Student: The target is ubiquitin-related modifier 1 homolog from Aculeata: MSIESSSVPVIIEFGGGAELLFDKKKKHSVDLPGNEWTIQKLLFWIKDNLLKERPELFMQGDTVRPGILVLVNDTDWELLGESNYNINSGDTILFISTLHGG

The starting nanobody, numbered sequentially, is: EVQLVESGGGLVQPGGSLRLSCAASGYTVDDGDNGWYRQAPGKGREFVAAISRSGNTNYADSVKGRFTISRDNSKNTVYLQMNSLRAEDTAVYYCAAVVYDYGRTLYWGQGTQVTVSS

Here is the predicted structure of the unmutated complex.
């Protein structure tokens, strides 16, 4: 099947309090512009386009802040290559905060 | 302690099938996310398949439709059924698990060799 080159549709979800960084909005249906998206590229896109709080509350360097779990279609991203995972059309990426440090 | 022991590798002809097993101890397989990676000579480890705690599966594009990950909770074992094998499937296959007991930890097995050759 041919995929048009204009976007990659994904669902981005936040839980465990991480949604507080995003105006309490848990689910975001997004068409990522272009193609060839990794989760690392997605993290910077989220910072620039969705994040409503200071970036260090979500990211540390080029990855998520410690204490945020990342699930791709319900599977821990560490089994899928972490930030290097290549995002497919229709993927759901869930960010869950498990630590609410001060 | 968490341990993962792979078995079932071997030599098989192209088009053939193998079933790999990953016997887990130190956790129950439905309390972790489990998966398979492979490593061909001179290459890095490559994701093959994963099964989440809830039973959702993920596959690398190169194996979709040919490989099936599954688990048997009564035997605490994760399986990889490999059908329609090709020469490029030749690799050492590693079982992997993310286990959430006492924090989040990734564990690896020691690997089992799969060789696809005529």
């Amino acid at each position: 099947m041919s995929i048009e080159s204009s976007s990659v549709p994904v669902i981005i979800e936040f839980g465990g309090g991480a949604e507080l960084l995003f105006d309490k909005k848990k689910k975001h249906s997004v068409d990522l512009p272009g193609n060839e998206w990794t989760i690392q590229k997605l993290l910077f896109w989220i910072k620039d386009n969705l994040l409503k709080e200071r970036p260090e509350l979500f990211m540390q360097g080029d990855t998520v802040r410690p204490g945020i779990l990342v699930l791709v279609n319900d599977t821990d991203w560490e089994l899928l290559g972490e930030s290097n995972y290549n995002i497919n059309s229709g993927d759901t990426i869930l960010f869950i905060s498990t630590l609410h440090g001060g | 302690e968490v341990q993962l022991v792979e078995s079932g590798g071997g030599l098989v002809q192209p088009g053939g099938s193998l079933r790999l097993s990953c016997a887990a101890s130190g956790y129950t397989v439905d309390d972790g996310d489990n998966g398979w990676y492979r490593q061909a000579p001179g290459k890095g480890r490559e994701f093959v398949a994963a099964i989440s705690r809830s039973g959702n599966t993920n596959y690398a594009d190169s194996v979709k439709g040919r490989f099936t990950i599954s688990r048997d909770n009564s035997k605490n074992t994760v399986y990889l059924q490999m059908n329609s094998l090709r020469a490029e499937d030749t690799a050492v296959y590693y079982c992997a698990a993310v286990v959430y007991d006492y924090g989040r930890t990734l564990y690896w097995g020691q690997g089992t060799q799969v060789t696809v050759s005529s």

Tutor: All structures and binding effects here are a model's predictions, presumably reasonable but not measured.

Student: The binder's Val98, in CDR3, rests against the target's Asp76 and Leu79. Does Val98Pro reduce binding?

Tutor: Yes, predicted binding falls sharply, and the model cannot place the binder reliably. Proline restricts the backbone and removes its amide hydrogen, which may distort the base of CDR3.

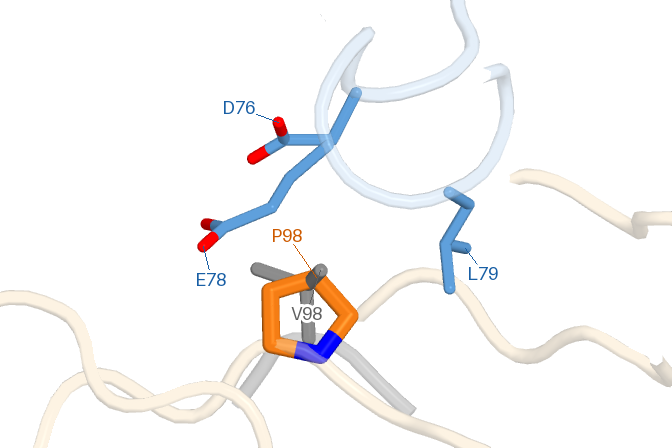
Val98Pro beside target Asp76, Glu78 and Leu79, with the old side chain gray, the new one orange and the target blue. In every panel, a dashed line is a polar contact in that particular model; the description keeps to bonds found in a majority of the models.

Student: What's the verdict on Val98Leu with Arg104Lys? The binder's Arg104, also in CDR3, lies against target Leu69 and Glu78 and forms salt bridges with Asp76 and Glu78.

Tutor: Favorable: stronger predicted binding, so this becomes the running best. Leu98 meets Asp76 and Glu78, while Lys104 keeps both salt bridges and trades its packing for contact with Asp76. The binder's Asn58 gains a hydrogen bond to the target's Val72 backbone. The pair may fit the acidic patch better, though neither replacement can take sole credit.

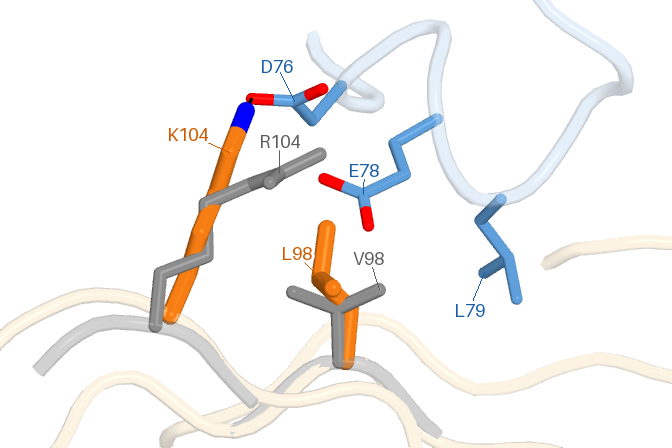
Val98Leu and Arg104Lys near target Asp76, Glu78 and Leu79, with the old binder overlaid on the new pose.

Student: The backbone of the binder's Tyr59, in CDR2, hydrogen-bonds to target Asn88. Should I expect Tyr59Thr to boost binding?

Tutor: Yes, a boost is predicted, and Thr59 joins the running best. The same backbone bond remains, so the contacts don't explain the gain.

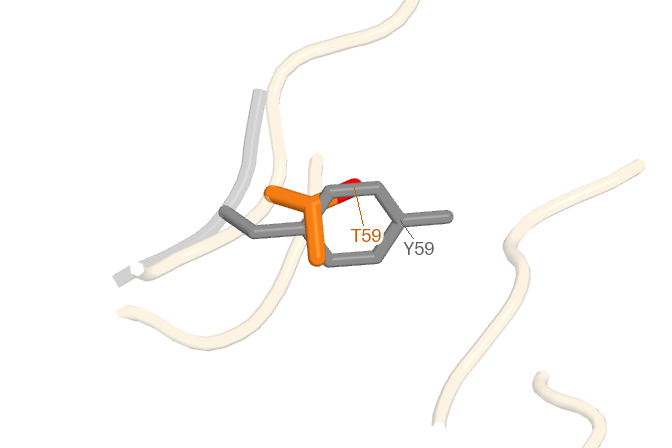
Tyr59Thr, with no target residue near enough to be drawn.

Student: In the binder, CDR1's Asn34 grazes target Leu79, and CDR2's Asn56 sits against Asp74. Does Asn34Lys with Asn56Ser do anything to binding?

Tutor: Yes, it weakens predicted binding. Lys34 stays peripheral, and Ser56 only brushes Asn73, Asp74 and Thr75. Serine may be too short for this target loop, though Lys34 could share the blame.

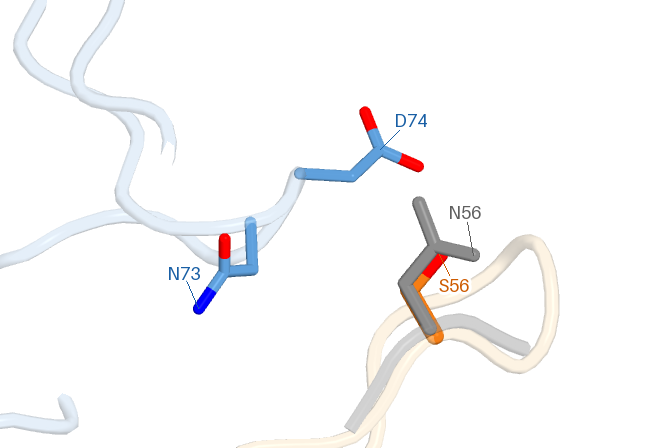
Asn56Ser beside target Asn73 and Asp74.

Student: The binder's Ser52, in CDR2, lies against target Asp74 and Thr75, and Ala96, in CDR3, hardly reaches Leu79. Should Ser52Ala with Ala96Val count as a gain-of-binding variant?

Tutor: Yes, it gains binding in the model, and both enter the running best. Ala52 keeps serine's contacts. Val96 now presses on Leu79, as does the binder's Leu106, and its Ser54 settles against Asp74. Better burial of the hydrophobic Leu79 is a plausible reason, but Ala52 may contribute too.

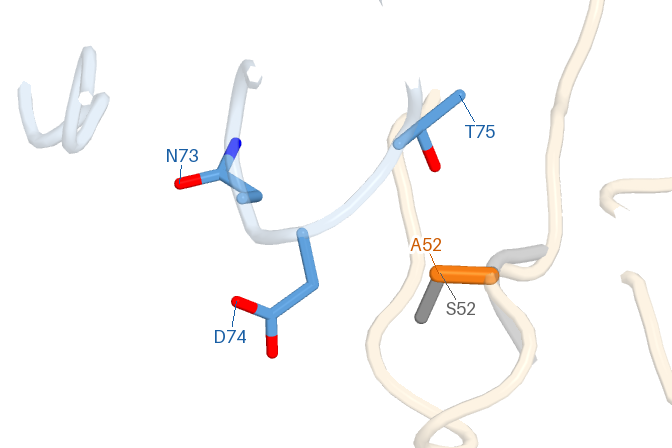
Ser52Ala next to target Asn73, Asp74 and Thr75.

Student: The binder's Asn56 now both touches and hydrogen-bonds to target Asp74. If we make Asn56Tyr, do we lose affinity?

Tutor: Yes, predicted affinity falls steeply. Tyr56 leans on Asn73 and Asp74 without that hydrogen bond, and the binder's Thr59 loses its bond to Asn88. This spot seems to need a compact hydrogen-bond donor more than a broad ring.

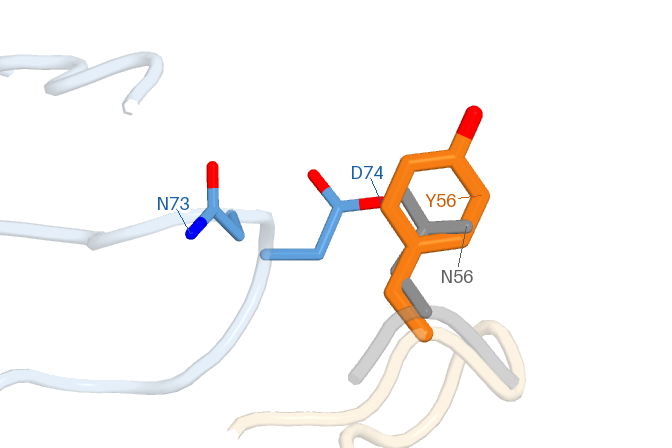
Asn56Tyr beside target Asn73 and Asp74.

Student: Nearby, the binder's Asn58 hydrogen-bonds to target Asn73, Thr75 and the Val72 backbone, and contacts Leu80. Does Asn58Trp, together with Asn56Ile at the Asp74 contact, reduce binding?

Tutor: Yes, by a large predicted margin. Ile56 has no stable contact, and Trp58 rests on Thr75 and Leu80 without asparagine's hydrogen bonds. The binder's Asp33 and Tyr37 also lose their original bonds to the target backbone. Hydrophobic bulk probably cannot substitute for this polar network.

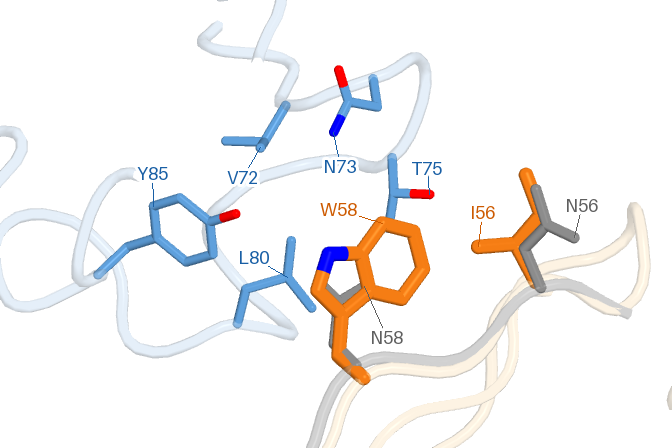
Asn56Ile and Asn58Trp near target Val72, Asn73, Thr75, Leu80 and Tyr85, with the old binder overlaid on the new pose.

Student: The binder's Val96 covers target Leu79, and Lys104 pairs with Asp76 and Glu78. What's the verdict on Val96Ala with Lys104Arg?

Tutor: Unfavorable: weaker predicted binding. Arg104 retains both salt bridges but loses lysine's packing against Asp76. Ala96 scarcely reaches Leu79, and the binder's Leu106 lets go of it too. That fits the idea that covering Leu79 matters, although arginine may also carry a cost.

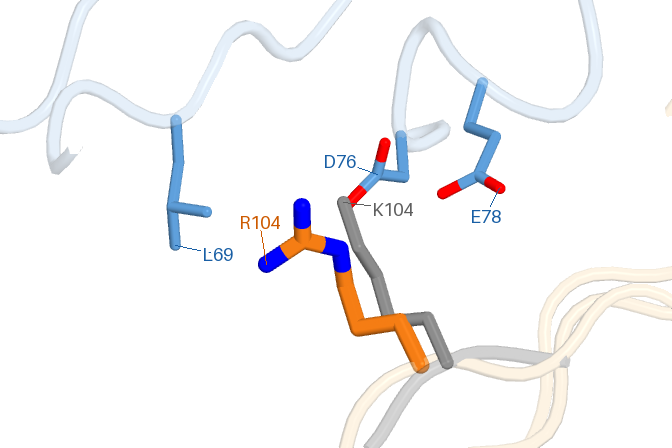
Lys104Arg with target Leu69, Asp76 and Glu78.

Student: The binder's Gly35, in CDR1, just skims target Leu79, and Thr57, in CDR2, skims Asn73. Should I expect Gly35Leu with Thr57Ser to boost binding?

Tutor: No, expect a steep decline, with no dependable pose. Serine is the milder replacement, so I suspect there is no room for leucine at 35, but this step cannot separate them.

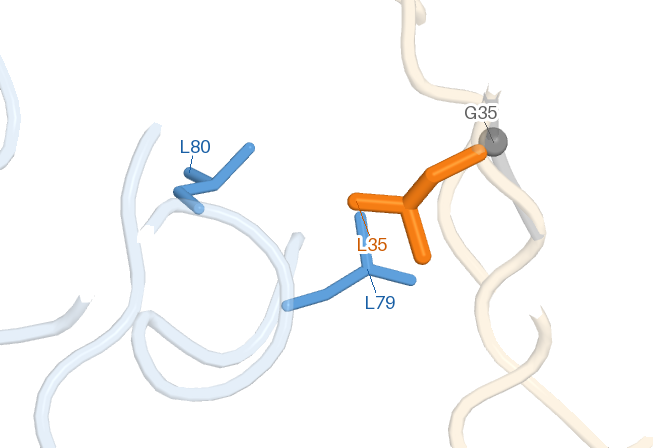
Gly35Leu near target Leu79 and Leu80, with the variant overlaid on the earlier pose.

Student: Does Gly35Tyr, at that same spot by Leu79, do anything to binding when paired with Lys104Leu at the salt bridges?

Tutor: Yes, it greatly weakens predicted binding, and again the model finds no convincing arrangement. Tyrosine may crowd the space glycine leaves, while leucine offers no charge to Asp76 and Glu78. Either could be enough.

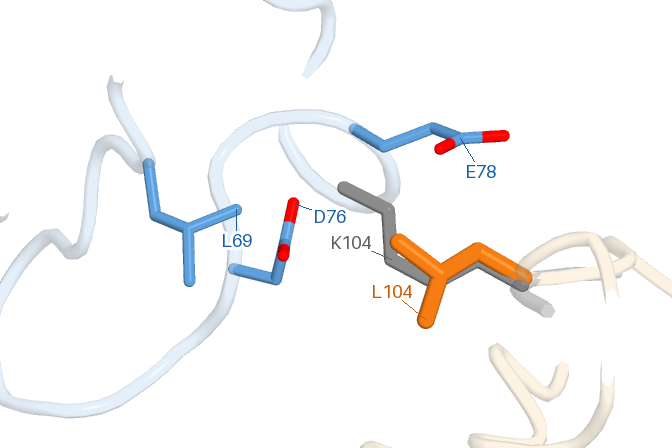
Lys104Leu near target Leu69, Asp76 and Glu78, with the variant overlaid on the earlier pose.

Student: Should Lys104Tyr alone, replacing the partner of target Asp76 and Glu78, count as a gain-of-binding variant?

Tutor: No, it loses a great deal of predicted binding. Tyr104 reaches the target's Leu69, but both salt bridges vanish, as does the bond from the binder's Thr59 to Asn88. This single replacement is the clearest sign that the acidic pair wants a positive charge.

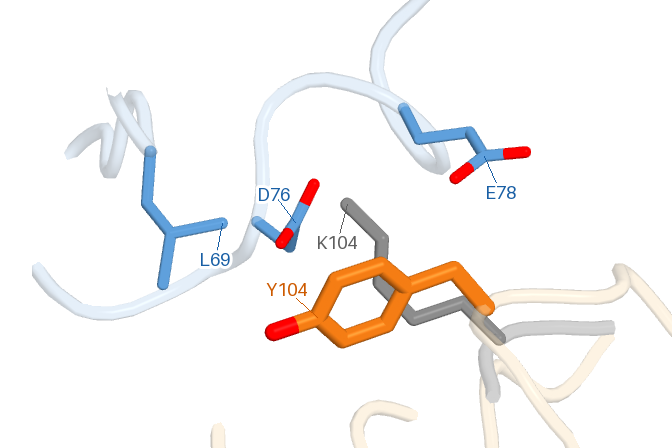
Lys104Tyr with target Leu69, Asp76 and Glu78.

Student: The binder's Asp33, in CDR1, contacts target Thr75 and hydrogen-bonds to the Asp76 backbone. Its Ile51, in CDR2, only grazes Thr75. If we make Asp33Val and Ile51Leu, do we lose affinity?

Tutor: Yes, modelled affinity drops heavily. Val33 touches Leu79 instead, and Leu51 makes no lasting contact. Valine's side chain cannot hydrogen-bond, so an anchor is probably lost, though Leu51 might also disturb CDR2.

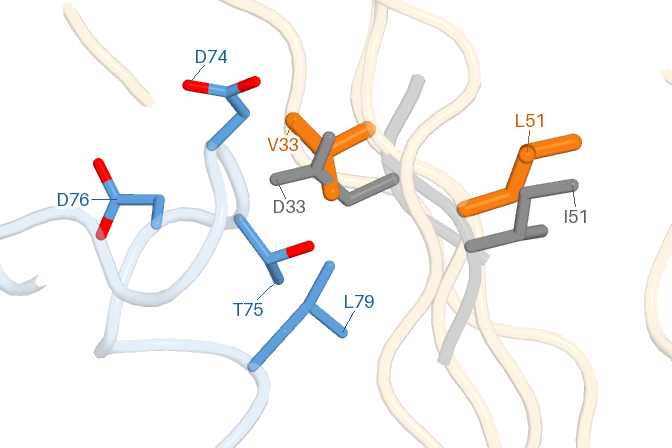
Asp33Val and Ile51Leu near target Asp74, Thr75, Asp76 and Leu79.

Student: The binder's Ser54, in CDR2, hydrogen-bonds to target Asp74, and Leu98 lies across Asp76, Glu78 and Leu79. Does Ser54Pro with Leu98Glu reduce binding?

Tutor: Yes, the predicted loss is large, and no trustworthy pose emerges. Glutamate would put a negative charge beside two acidic residues, and proline cannot donate a hydrogen bond to Asp74. Both are plausible causes.

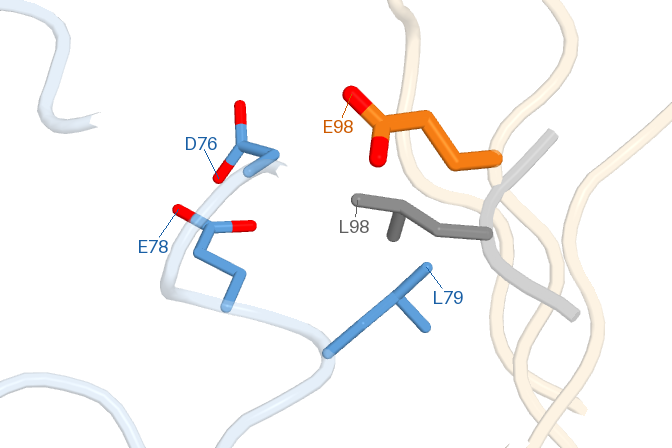
Leu98Glu beside target Asp76, Glu78 and Leu79.

Student: The binder's Tyr100, in CDR3, makes only glancing contact with target Asp76. What's the verdict on Tyr100Phe?

Tutor: Indifferent: no real change is predicted, so the running best keeps tyrosine. Phe100 is just as marginal, suggesting that the hydroxyl contributes little in this design.

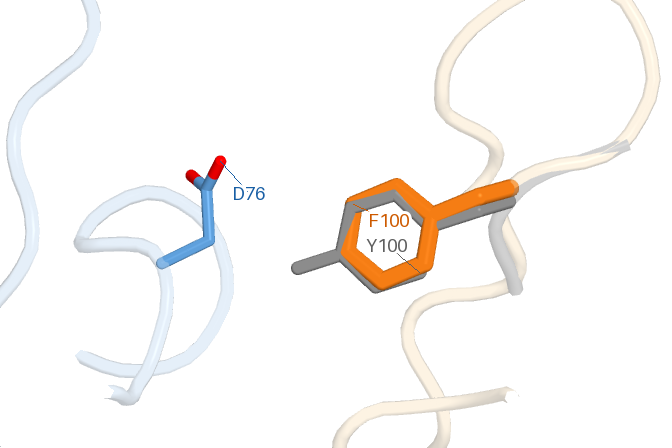
Tyr100Phe near target Asp76.

Student: Should I expect Ile51Gly with Ser54Leu to boost binding? These replace the binder's light touch on target Thr75 and one of its hydrogen bonds to Asp74.

Tutor: No, expect a decline. Gly51 still only grazes Thr75, Leu54 has no consistent contact, and the binder's Asn56 loses its own bond to Asp74. Depriving that aspartate of two partners probably hurts, and glycine may also loosen CDR2.

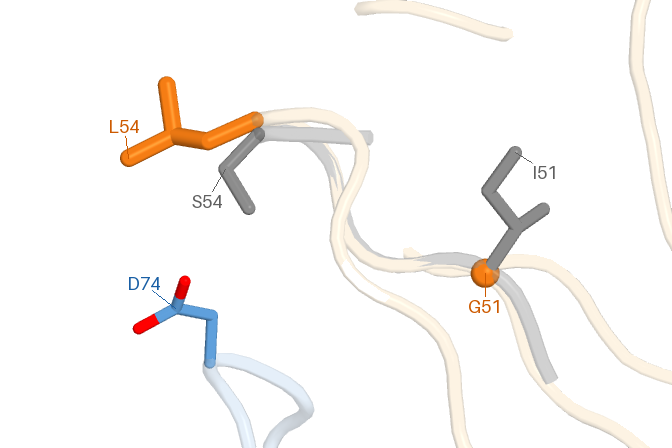
Ile51Gly and Ser54Leu near target Asp74.

Student: The binder's Ala52 nestles against target Asp74 and Thr75, and Asn56 bonds to Asp74. Does Ala52Gly with Asn56Asp do anything to binding?

Tutor: Yes, predicted binding is much weaker. Gly52 makes a backbone hydrogen bond to Thr75, but Asp56 merely brushes Asn73, Asp74 and Thr75. The binder's Thr59 and Leu106 also lose their holds on Asn88 and Leu79. Repulsion between Asp56 and Asp74 is a likely contributor, perhaps alongside the loss of alanine's methyl group.

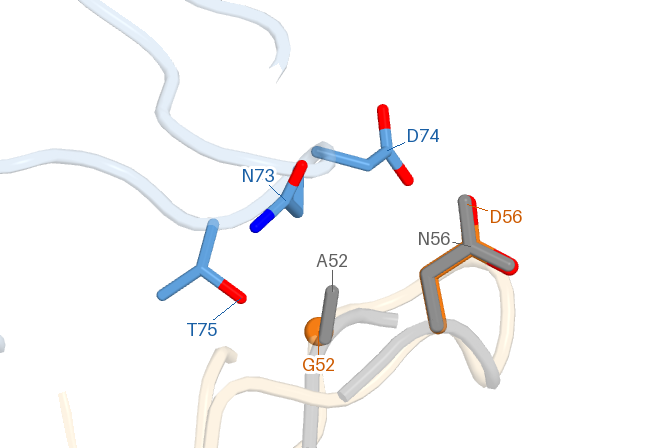
Ala52Gly and Asn56Asp beside target Asn73, Asp74 and Thr75.

Student: Which design is best overall?

Tutor: The one carrying Ser52Ala, Tyr59Thr, Ala96Val, Val98Leu and Arg104Lys. It is predicted to bind far better than the start, with a confidently modelled interface: EVQLVESGGGLVQPGGSLRLSCAASGYTVDDGDNGWYRQAPGKGREFVAAIARSGNTNTADSVKGRFTISRDNSKNTVYLQMNSLRAEDTAVYYCVALVYDYGKTLYWGQGTQVTVSS

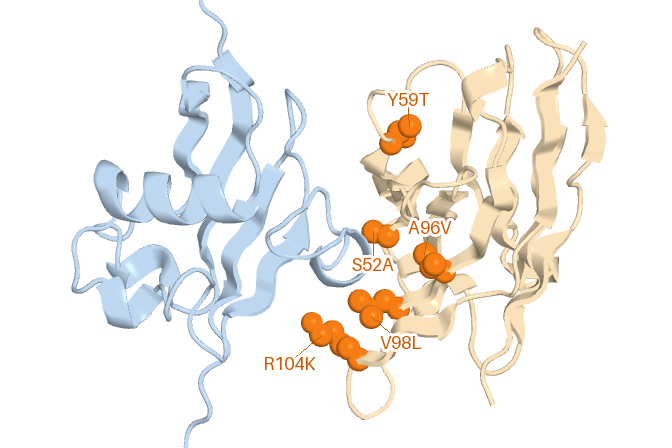
The final complex, with the target pale blue, the binder pale orange and side chains that differ from the start as orange spheres.

Student: What does this target want from a binder?

Tutor: The predictions favor three kinds of contact. The target's Asp76 and Glu78 want a positive charge at binder position 104, where the best design has lysine. Its Leu79 and Leu80 suit hydrophobic cover, with Val96, Leu98 and Leu106 on the first and the framework's Phe47 on the second. The stretch from Val72 to Thr75 favors compact hydrogen-bonding partners, namely Ser54, Asn56 and Asn58, with the small Ala52 alongside.

The binder's Asp33 and Tyr37 hold the target backbone at Asp76 and Leu79. Threonine is favored over tyrosine at 59 for reasons that remain unclear, and 100 accepts tyrosine or phenylalanine.

The predictions argue against proline at 98, tyrosine at 56 and losing the charge at 104. With less certainty, because those replacements came in pairs, they also disfavor bulk at 35, acidic residues at 56 or 98, and hydrophobic side chains in place of the hydrogen-bonding ones at 33, 54 and 58.